Designing a helical minibinder for a viral nucleotide modification associated domain

A binder for this site has to satisfy greasy and charged groups that lie side by side. The largely helical surface offers aromatic rings and aliphatic side chains, which favor being covered, among carboxylates, amides and arginines, which need polar partners once water is pushed away. The target is a nucleotide modification associated domain-containing protein from a prokaryotic dsDNA virus.

Target sequence: MTDQTFHTALKEMAELHDKKNLDYGTDEDPFANVRASEEFGIPAWLGAIVRANDKMSRLKTFAKKRQLANESVEDSLLDLANYAVIALVLYRQAEAIHGREAPEVNG

Starting binder, 87 residues: SSEEMIKLLKKLKPKLGSKETKEIVDEIIDYIKKNDIDNPKVKQLVDQLDNNVLIMKLVKGDPEKMKKGKEKASKLIDKIYELVKNN

The predicted pose of the binder on its target:
């Protein structure tokens, strides 16, 4: 019997995200590290995907060797999930800037 | 924690290009150990260095972006060194 639900996991993800923001202090932009990719011509949402891919690589190593501790697997899964959500937020922000439909009709 | 930062720095050290840079990272690790440093600003910079290494892997085929990545890594390491030395 399990009490674990999808909704409970989402709460854990949000708590981990909030904890990491507190640990890094009062940065004006909570996504500043992810946005570093923009200096290299890479959109910020892809910067988040780069971080997510690193977590996926850890999981692939576990699948091959079956040697990683369960806590390491769970941490990697939570990080992967949070980076995917961060990528979604950043993608939506970029689309909102470029998503204007029609020019001014007064012309 | 100081232990998590040391573990991450040891992971990053072999991915850095120059012997001089690796030696500076060793000094950073020594300062963190000796003074049990758990400074949020140091943690932030170490995470930025880790992120920069990941981006460099992505842009590996672009010489100009690789040069920029190496320069940024060097500046991050210098900032970390200054903070841990003066802590």
């Amino acid at each position: 019997m399990t009490d674990q639900t999808f909704h409970t996991a989402l709460k854990e993800m949000a708590e981990l995200h909030d904890k990491k923001n507190l640990d890094y202090g009062t940065d004006e932009d909570p996504f500043a590290n992810v946005r570093a990719s923009e200096e290299f011509g890479i959109p910020a949402w892809l910067g988040a995907i780069v971080r997510a891919n690193d977590k996926m690589s850890r999981l692939k190593t576990f699948a091959k060797k079956r040697q990683l501790a369960n806590e390491s697997v769970e941490d990697s899964l939570l990080d992967l999930a949070n980076y995917a959500v961060i990528a979604l937020v950043l993608y939506r922000q970029a689309e909102a800037i470029h998503g204007r439909e029609a020019p001014e009709v007064n012309g | 924690s100081s232990e998590e930062m040391i573990k991450l720095l040891k992971k990053l050290k072999p991915k850095l290009g120059s012997k001089e840079t690796k030696e500076i990272v060793d000094e950073i690790i020594d300062y963190i150990k000796k003074n049990d440093i758990d400074n949020p600003k140091v943690k932030q910079l170490v995470d930025q260095l880790d992120n920069n290494v990941l981006i460099m892997k992505l842009v590996k085929g672009d010489p100009e972006k690789m040069k920029k990545g190496k320069e940024k890594a060097s500046k991050l390491i210098d900032k970390i060194y200054e903070l841990v030395k003066n802590n």

All structures and binding outcomes here come from computation, and none from experiment. In the starting model, the binder's third helix runs across the target's Tyr24, Asn33, Arg51, Phe40 and Ile42, while its fourth helix meets the target's Glu39 and Phe40. Each trial edits the best design so far and is compared with it.

Trial 1 makes the edit K65I, which is predicted to be strongly deleterious. The binder's Lys65, on the fourth helix, packs against the target's Phe40 and hydrogen bonds to its backbone. Isoleucine has carbon for packing but no side-chain donor, a plausible reason for the loss. The variant has no reliable placement on the target, so its new contacts are unknown.

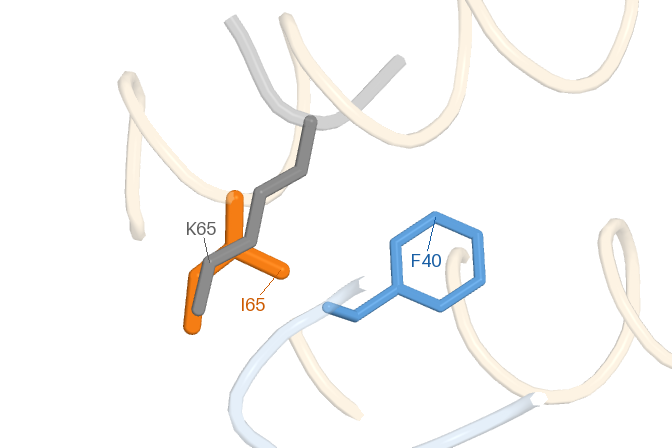
K65I beside the target's Phe40, with the old side chain in gray, the new one in orange and target residues in blue. Here and below, any dashes link polar atoms that lie close in one sampled model; a bond that most other predictions lack is treated as absent in the text.

With L54R in trial 2, predicted affinity falls. The binder's Leu54, on the third helix, rests against the target's Arg51 and Asp54. An arginine might pair with that aspartate, but it would also bring positive charge close to the target's arginine. The model settles on no clear arrangement, so repulsion is only a guess.

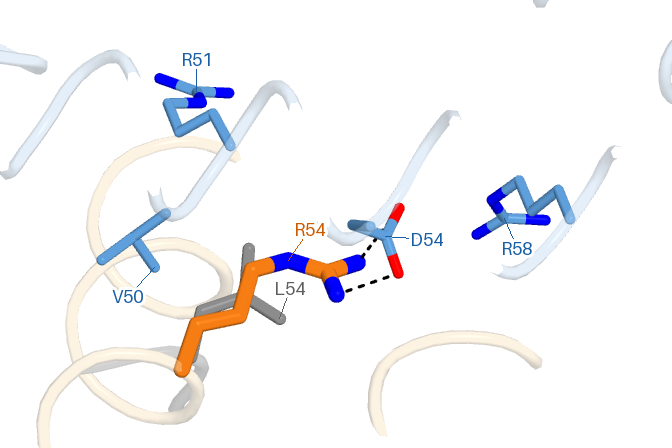
L54R with the target's Val50, Arg51, Asp54 and Arg58.

Trial 3 combines D50R/L58I/K72Y and is computed to be unfavorable. In the starting binder, Asp50 grazes the target's Arg51, Leu58 lies against the target's Ile42, and Lys72 forms a salt bridge with the target's Glu39. Tyrosine cannot keep that charge pair, but with simultaneous edits and an uncertain complex, blame cannot be assigned.

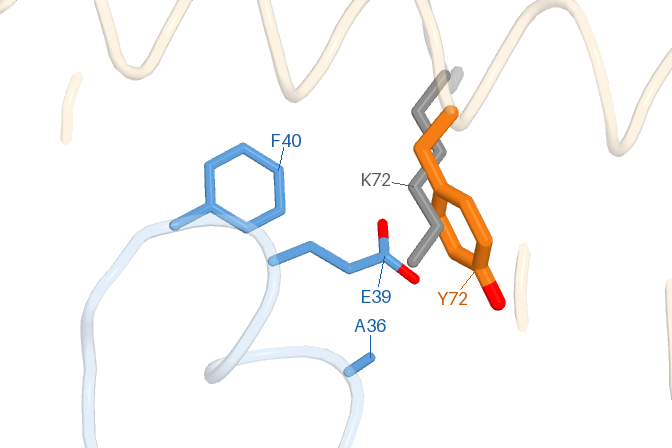
K72Y, laid onto the earlier design's pose, near the target's Ala36, Glu39 and Phe40.

The variant in trial 4, L54R/L58W/K72Q, is predicted to bind more weakly. It repeats the arginine at binder position 54, puts a bulky ring where leucine meets the target's Ile42, and removes the charge facing the target's Glu39. No dependable binding mode emerges. Since L54R is unfavorable alone, the result says little about its companions.

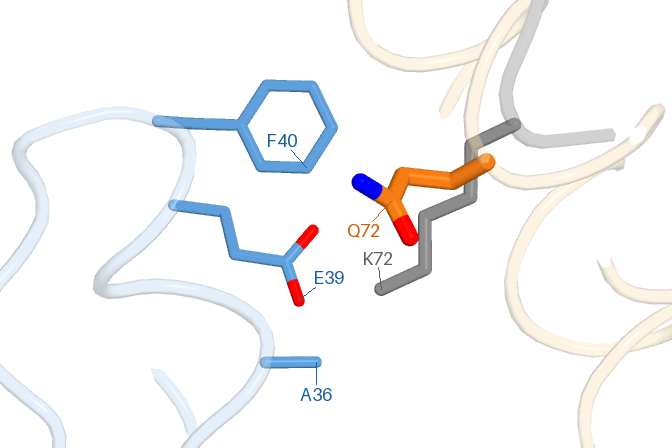
K72Q, superimposed on the earlier design's pose, with the target's Ala36, Glu39 and Phe40.

Trial 5 tests D47K, and predicted affinity falls. The binder's Asp47, on the third helix, packs against the target's Tyr24, hydrogen bonds to its Asn33 and forms a salt bridge with its Arg51. Lysine reverses the charge, presumably turning attraction into repulsion, though the complex is too uncertain to show this.

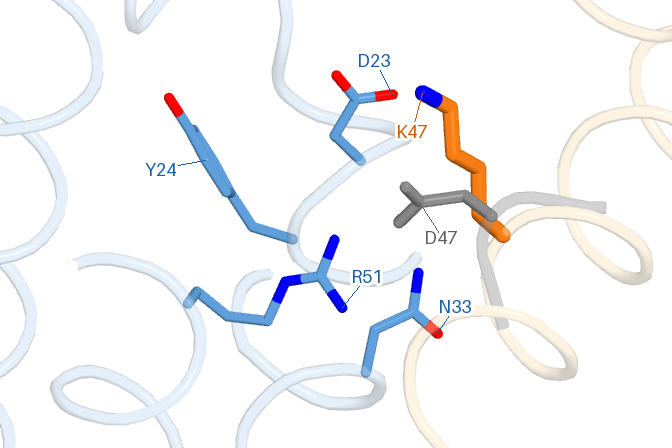
D47K among the target's Asp23, Tyr24, Asn33 and Arg51.

K65F, in trial 6, is computed to be highly unfavorable. Pairing a phenylalanine with the target's Phe40 looks reasonable, but the ring cannot replace the backbone hydrogen bond made by the binder's lysine. As with isoleucine, the binder finds no convincing position, suggesting that hydrophobic surface alone is insufficient here.

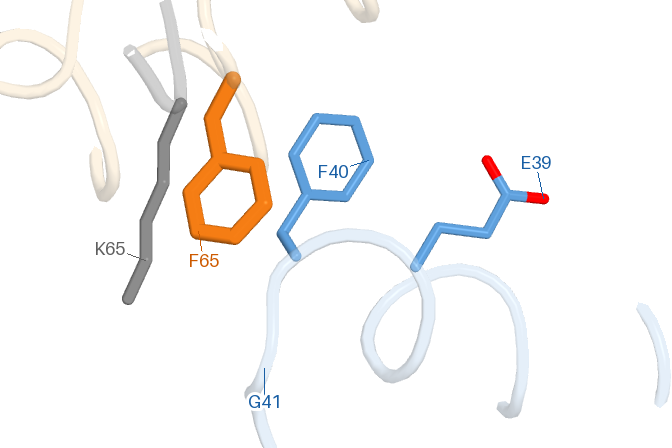
K65F next to the target's Glu39, Phe40 and Gly41.

Trial 7 introduces Q48K/D50E/K72Q, a set predicted to be deleterious. The binder's Gln48 and Asp50 only brush the target's Asn33 and Arg51, respectively, so the clearest thing given up is the salt bridge from binder Lys72 to target Glu39. That edit is not isolated, however, and the variant's contacts cannot be read.

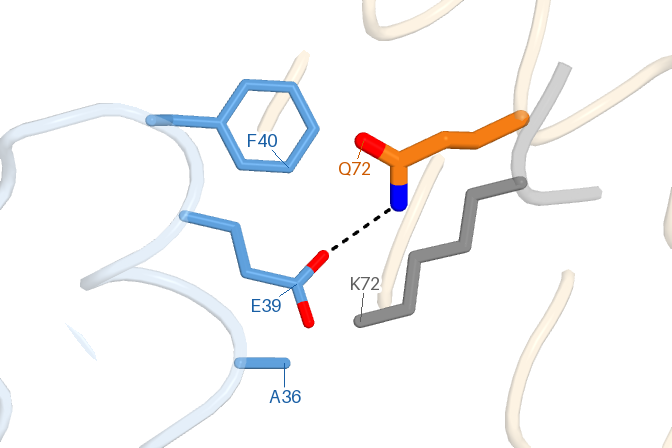
K72Q facing the target's Ala36, Glu39 and Phe40.

For Q44N/K65G/K72I in trial 8, predicted affinity falls steeply. Asparagine shortens the binder side chain lying on the target's Tyr24, glycine removes the one that reaches its Phe40, and isoleucine drops the charge paired with its Glu39. Glycine also tends to destabilize helices. Any of these could contribute, and the docking is left unresolved.

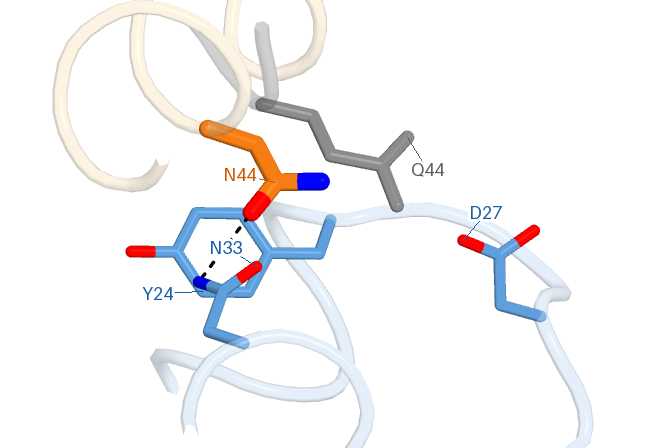
Q44N near the target's Tyr24, Asp27 and Asn33.

Trial 9, D47Q/L54F/P63I, is predicted to bind far more weakly. Glutamine cannot form the binder aspartate's salt bridge with the target's Arg51, and phenylalanine adds bulk beside that same arginine. The binder's Pro63, on the fourth helix, has no lasting target contact to lose. Without a trustworthy structure, these effects stay entangled.

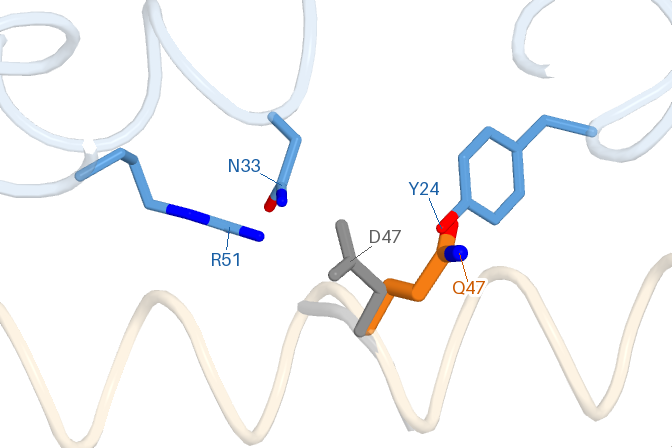
D47Q, overlaid on the earlier design's pose, with the target's Tyr24, Asn33 and Arg51.

Trial 10 brings Q48S/I55L/K68H, which is predicted to be beneficial. The binder's Ser48 hydrogen bonds to the target's Asn33, which glutamine only skimmed. Its Leu55 covers the target's Ala36, Ser37 and Phe40, as isoleucine did. Its His68 still packs against the target's Glu39 and Phe40, but hydrogen bonds to the glutamate's side chain where lysine bonded to the backbone. Elsewhere, binder Pro40 meets target Asp23, and binder Glu4 nears the like-charged target Asp75. Better polar pairing may explain the gain, though no single edit can claim it. All three are carried forward.

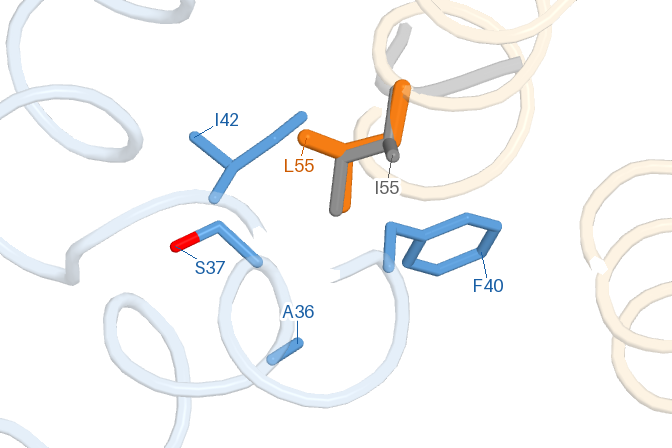
I55L against the target's Ala36, Ser37, Phe40 and Ile42.

With D50Y in trial 11, predicted affinity rises. In the best design so far, the binder's Asp50 sits near the target's Asp54, a pairing of like charges. Tyrosine packs against that aspartate and hydrogen bonds to both it and the target's Arg58, so a likely repulsion gives way to attraction. On the binder's second helix, Asp26 gains a salt bridge with the same arginine, although Lys22 also comes close to its positive charge. Binder Glu4 leaves target Asp75. The tyrosine is kept.

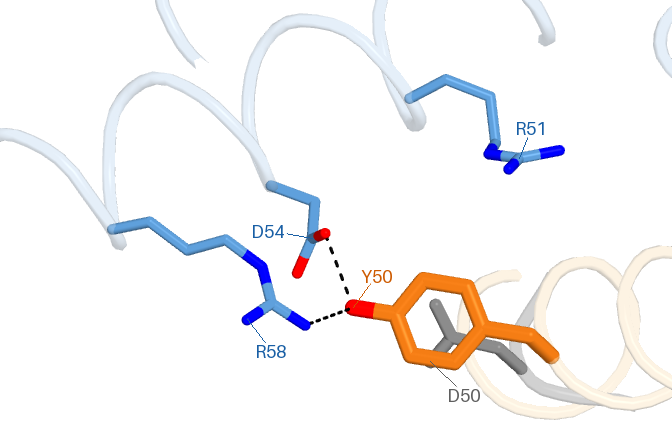
D50Y with the target's Arg51, Asp54 and Arg58.

Trial 12 applies D47K/Y50I/N51T and is computed to be strongly unfavorable. The binder's Lys47 and Ile50 hold no steady target contacts. Its Thr51 still touches the target's Arg51 but lacks the asparagine's hydrogen bond to the backbone of target Asn33. The binder shifts, gaining hydrophobic contacts with the target's Val50 and Ile42 while losing the links from binder Asp26 to target Arg58 and binder Gln44 to target Tyr24. The added packing apparently cannot repay the lost polar network.

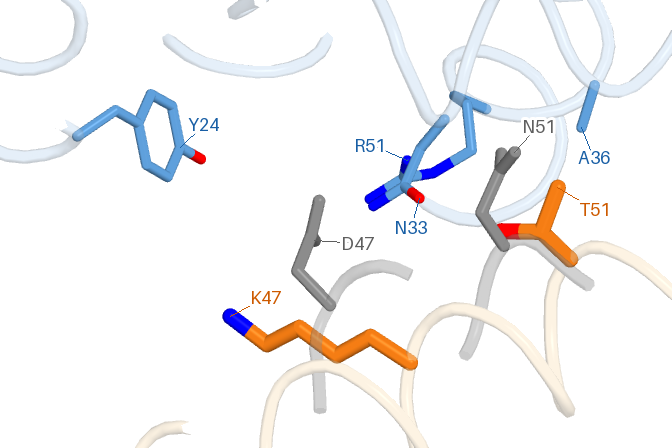
D47K and N51T near the target's Tyr24, Asn33, Ala36 and Arg51.

In trial 13, Q44E/D47E/K65L is predicted to bind more weakly. The binder's Glu44 scarcely reaches the target's Tyr24, where glutamine packed and bonded to the backbone. Its Glu47 retains the salt bridge with the target's Arg51 but loses the target's Tyr24 and Asn33, hinting that length matters as well as charge. Its Leu65 packs on the target's Phe40 without the hydrogen bond. Each loss could share in the outcome.

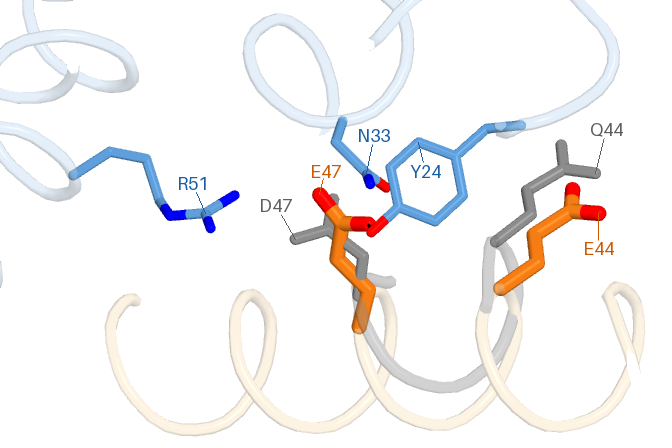
D47E and Q44E beside the target's Tyr24, Asn33 and Arg51.

Trial 14 is K65W, and predicted affinity drops sharply. The tryptophan lies against the target's Glu39 and Phe40, but the lysine's backbone hydrogen bond is gone. The binder's His68 also loses its hold on target Glu39, and binder Asn51 stops packing on target Arg51. The large ring seems to disturb its neighbors while failing to replace the lysine's bond.

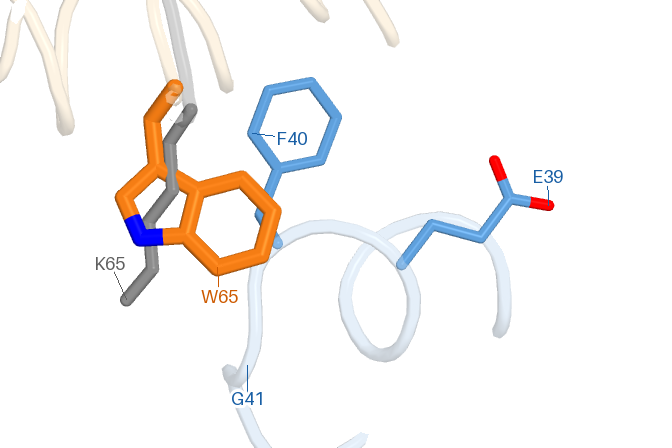
K65W by the target's Glu39, Phe40 and Gly41.

D47N, the edit in trial 15, is predicted to be severely deleterious. Asparagine has nearly the shape of aspartate without the charge, yet it keeps none of the contacts with the target's Tyr24, Asn33 and Arg51. Binder Gln44 also comes off target Tyr24, and binder Lys33 approaches the like-charged target Arg58. So small a substitution is good evidence that the carboxylate anchors this region.

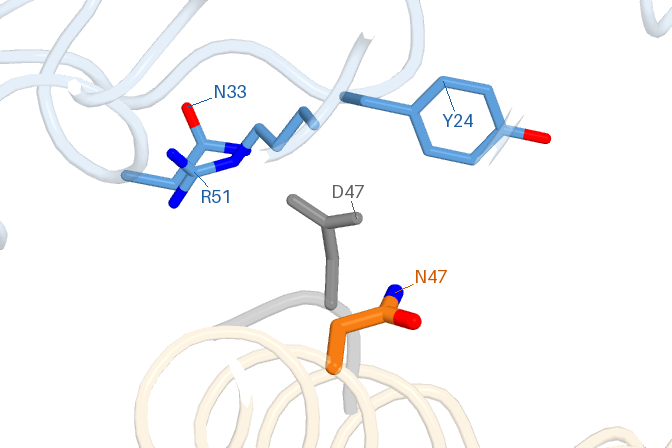
D47N with the target's Tyr24, Asn33 and Arg51.

Trial 16 makes L58V, which is computed to be favorable. The binder's valine packs against the target's Ile42 and Val50, just as leucine does in the best design so far. Farther along the third helix, binder Lys43 now touches the target's Asp23 and Tyr24. A smaller side chain may let the helix seat better, but the local contacts do not explain the gain. Valine is carried forward.

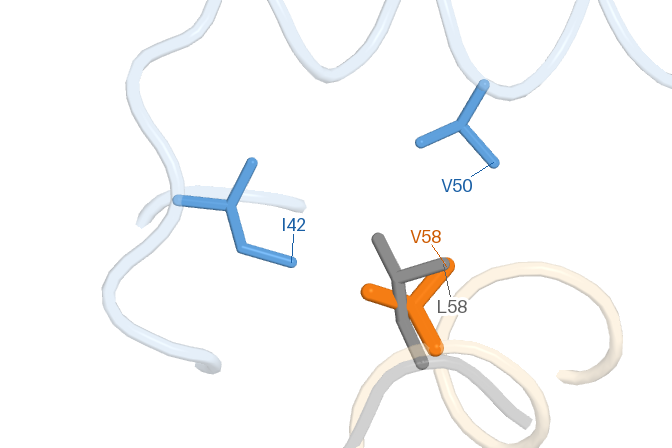
L58V against the target's Ile42 and Val50.

The trial 17 variant, K22Q/Q44K/V59W, is predicted to bind much more weakly. The binder's Lys22, though near the target's Arg58, forms a salt bridge with the target's Asp54, and glutamine reduces this to a hydrogen bond. Binder Lys44 still packs on target Tyr24. Binder Trp59 extends the valine's contact with target Phe40 to Ile42 and bonds to the Phe40 backbone. Meanwhile, binder Lys65 loses its own bond to that backbone, and binder Lys43 stops packing on target Asp23. Tryptophan may displace Lys65, but its effect is not isolated.

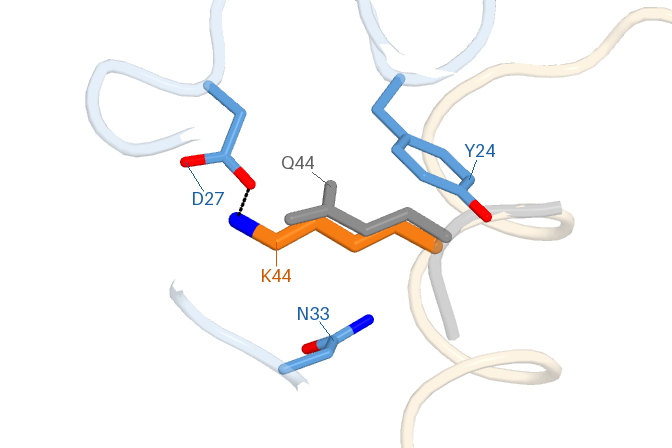
Q44K near the target's Tyr24, Asp27 and Asn33.

Trial 18 tests D47Y, computed to be very unfavorable. The tyrosine packs against the target's Asp23 and gives up the aspartate's contacts with the target's Tyr24, Asn33 and Arg51. Binder Lys43 also loses its packing on the target's Asp23 and Tyr24, along with a salt bridge to that aspartate. The ring appears both to forfeit the anchor and to crowd a neighbor.

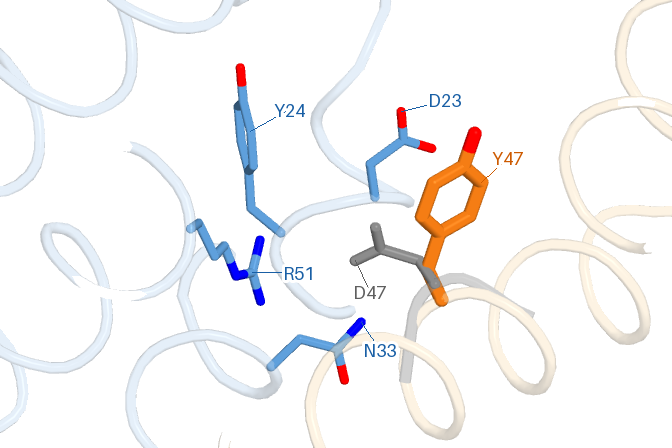
D47Y among the target's Asp23, Tyr24, Asn33 and Arg51.

The best design overall comes from trial 16 and carries Q48S/D50Y/I55L/L58V/K68H. It is predicted to bind far more tightly than the start, with a confidently modelled interface.

Final binder: SSEEMIKLLKKLKPKLGSKETKEIVDEIIDYIKKNDIDNPKVKQLVDSLYNNVLLMKVVKGDPEKMKHGKEKASKLIDKIYELVKNN

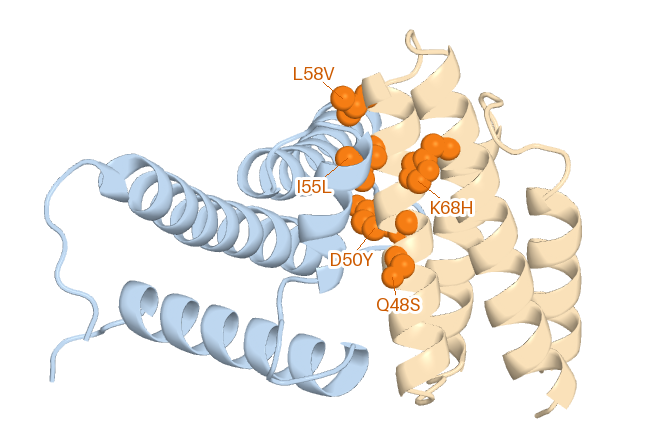
The final complex, with the target in pale blue, the binder in pale orange and side chains that differ from the start as orange spheres.

The predictions favor two polar anchors above all. Binder position 47 wants aspartate, short and negative, to engage the target's Tyr24, Asn33 and Arg51 together. Binder position 65 wants lysine, which both lies against the target's Phe40 and bonds to its backbone. Between them, the models favor tyrosine at binder position 50, facing the target's Asp54, and modest aliphatic side chains at binder positions 54, 55, 58 and 59, covering the target's Val50, Phe40 and Ile42.

Less certain, because they change only in groups, are the binder's Ser48 and Asn51 at target Asn33, its His68 and Lys72 at target Glu39, its Gln44 at target Tyr24 and its Lys22 at target Asp54. The predictions argue against neutralizing or reversing the charge at binder position 47, placing arginine at 54, or trading the lysine at 65 for a hydrophobic side chain. On this surface they favor packing that leaves the polar anchors intact.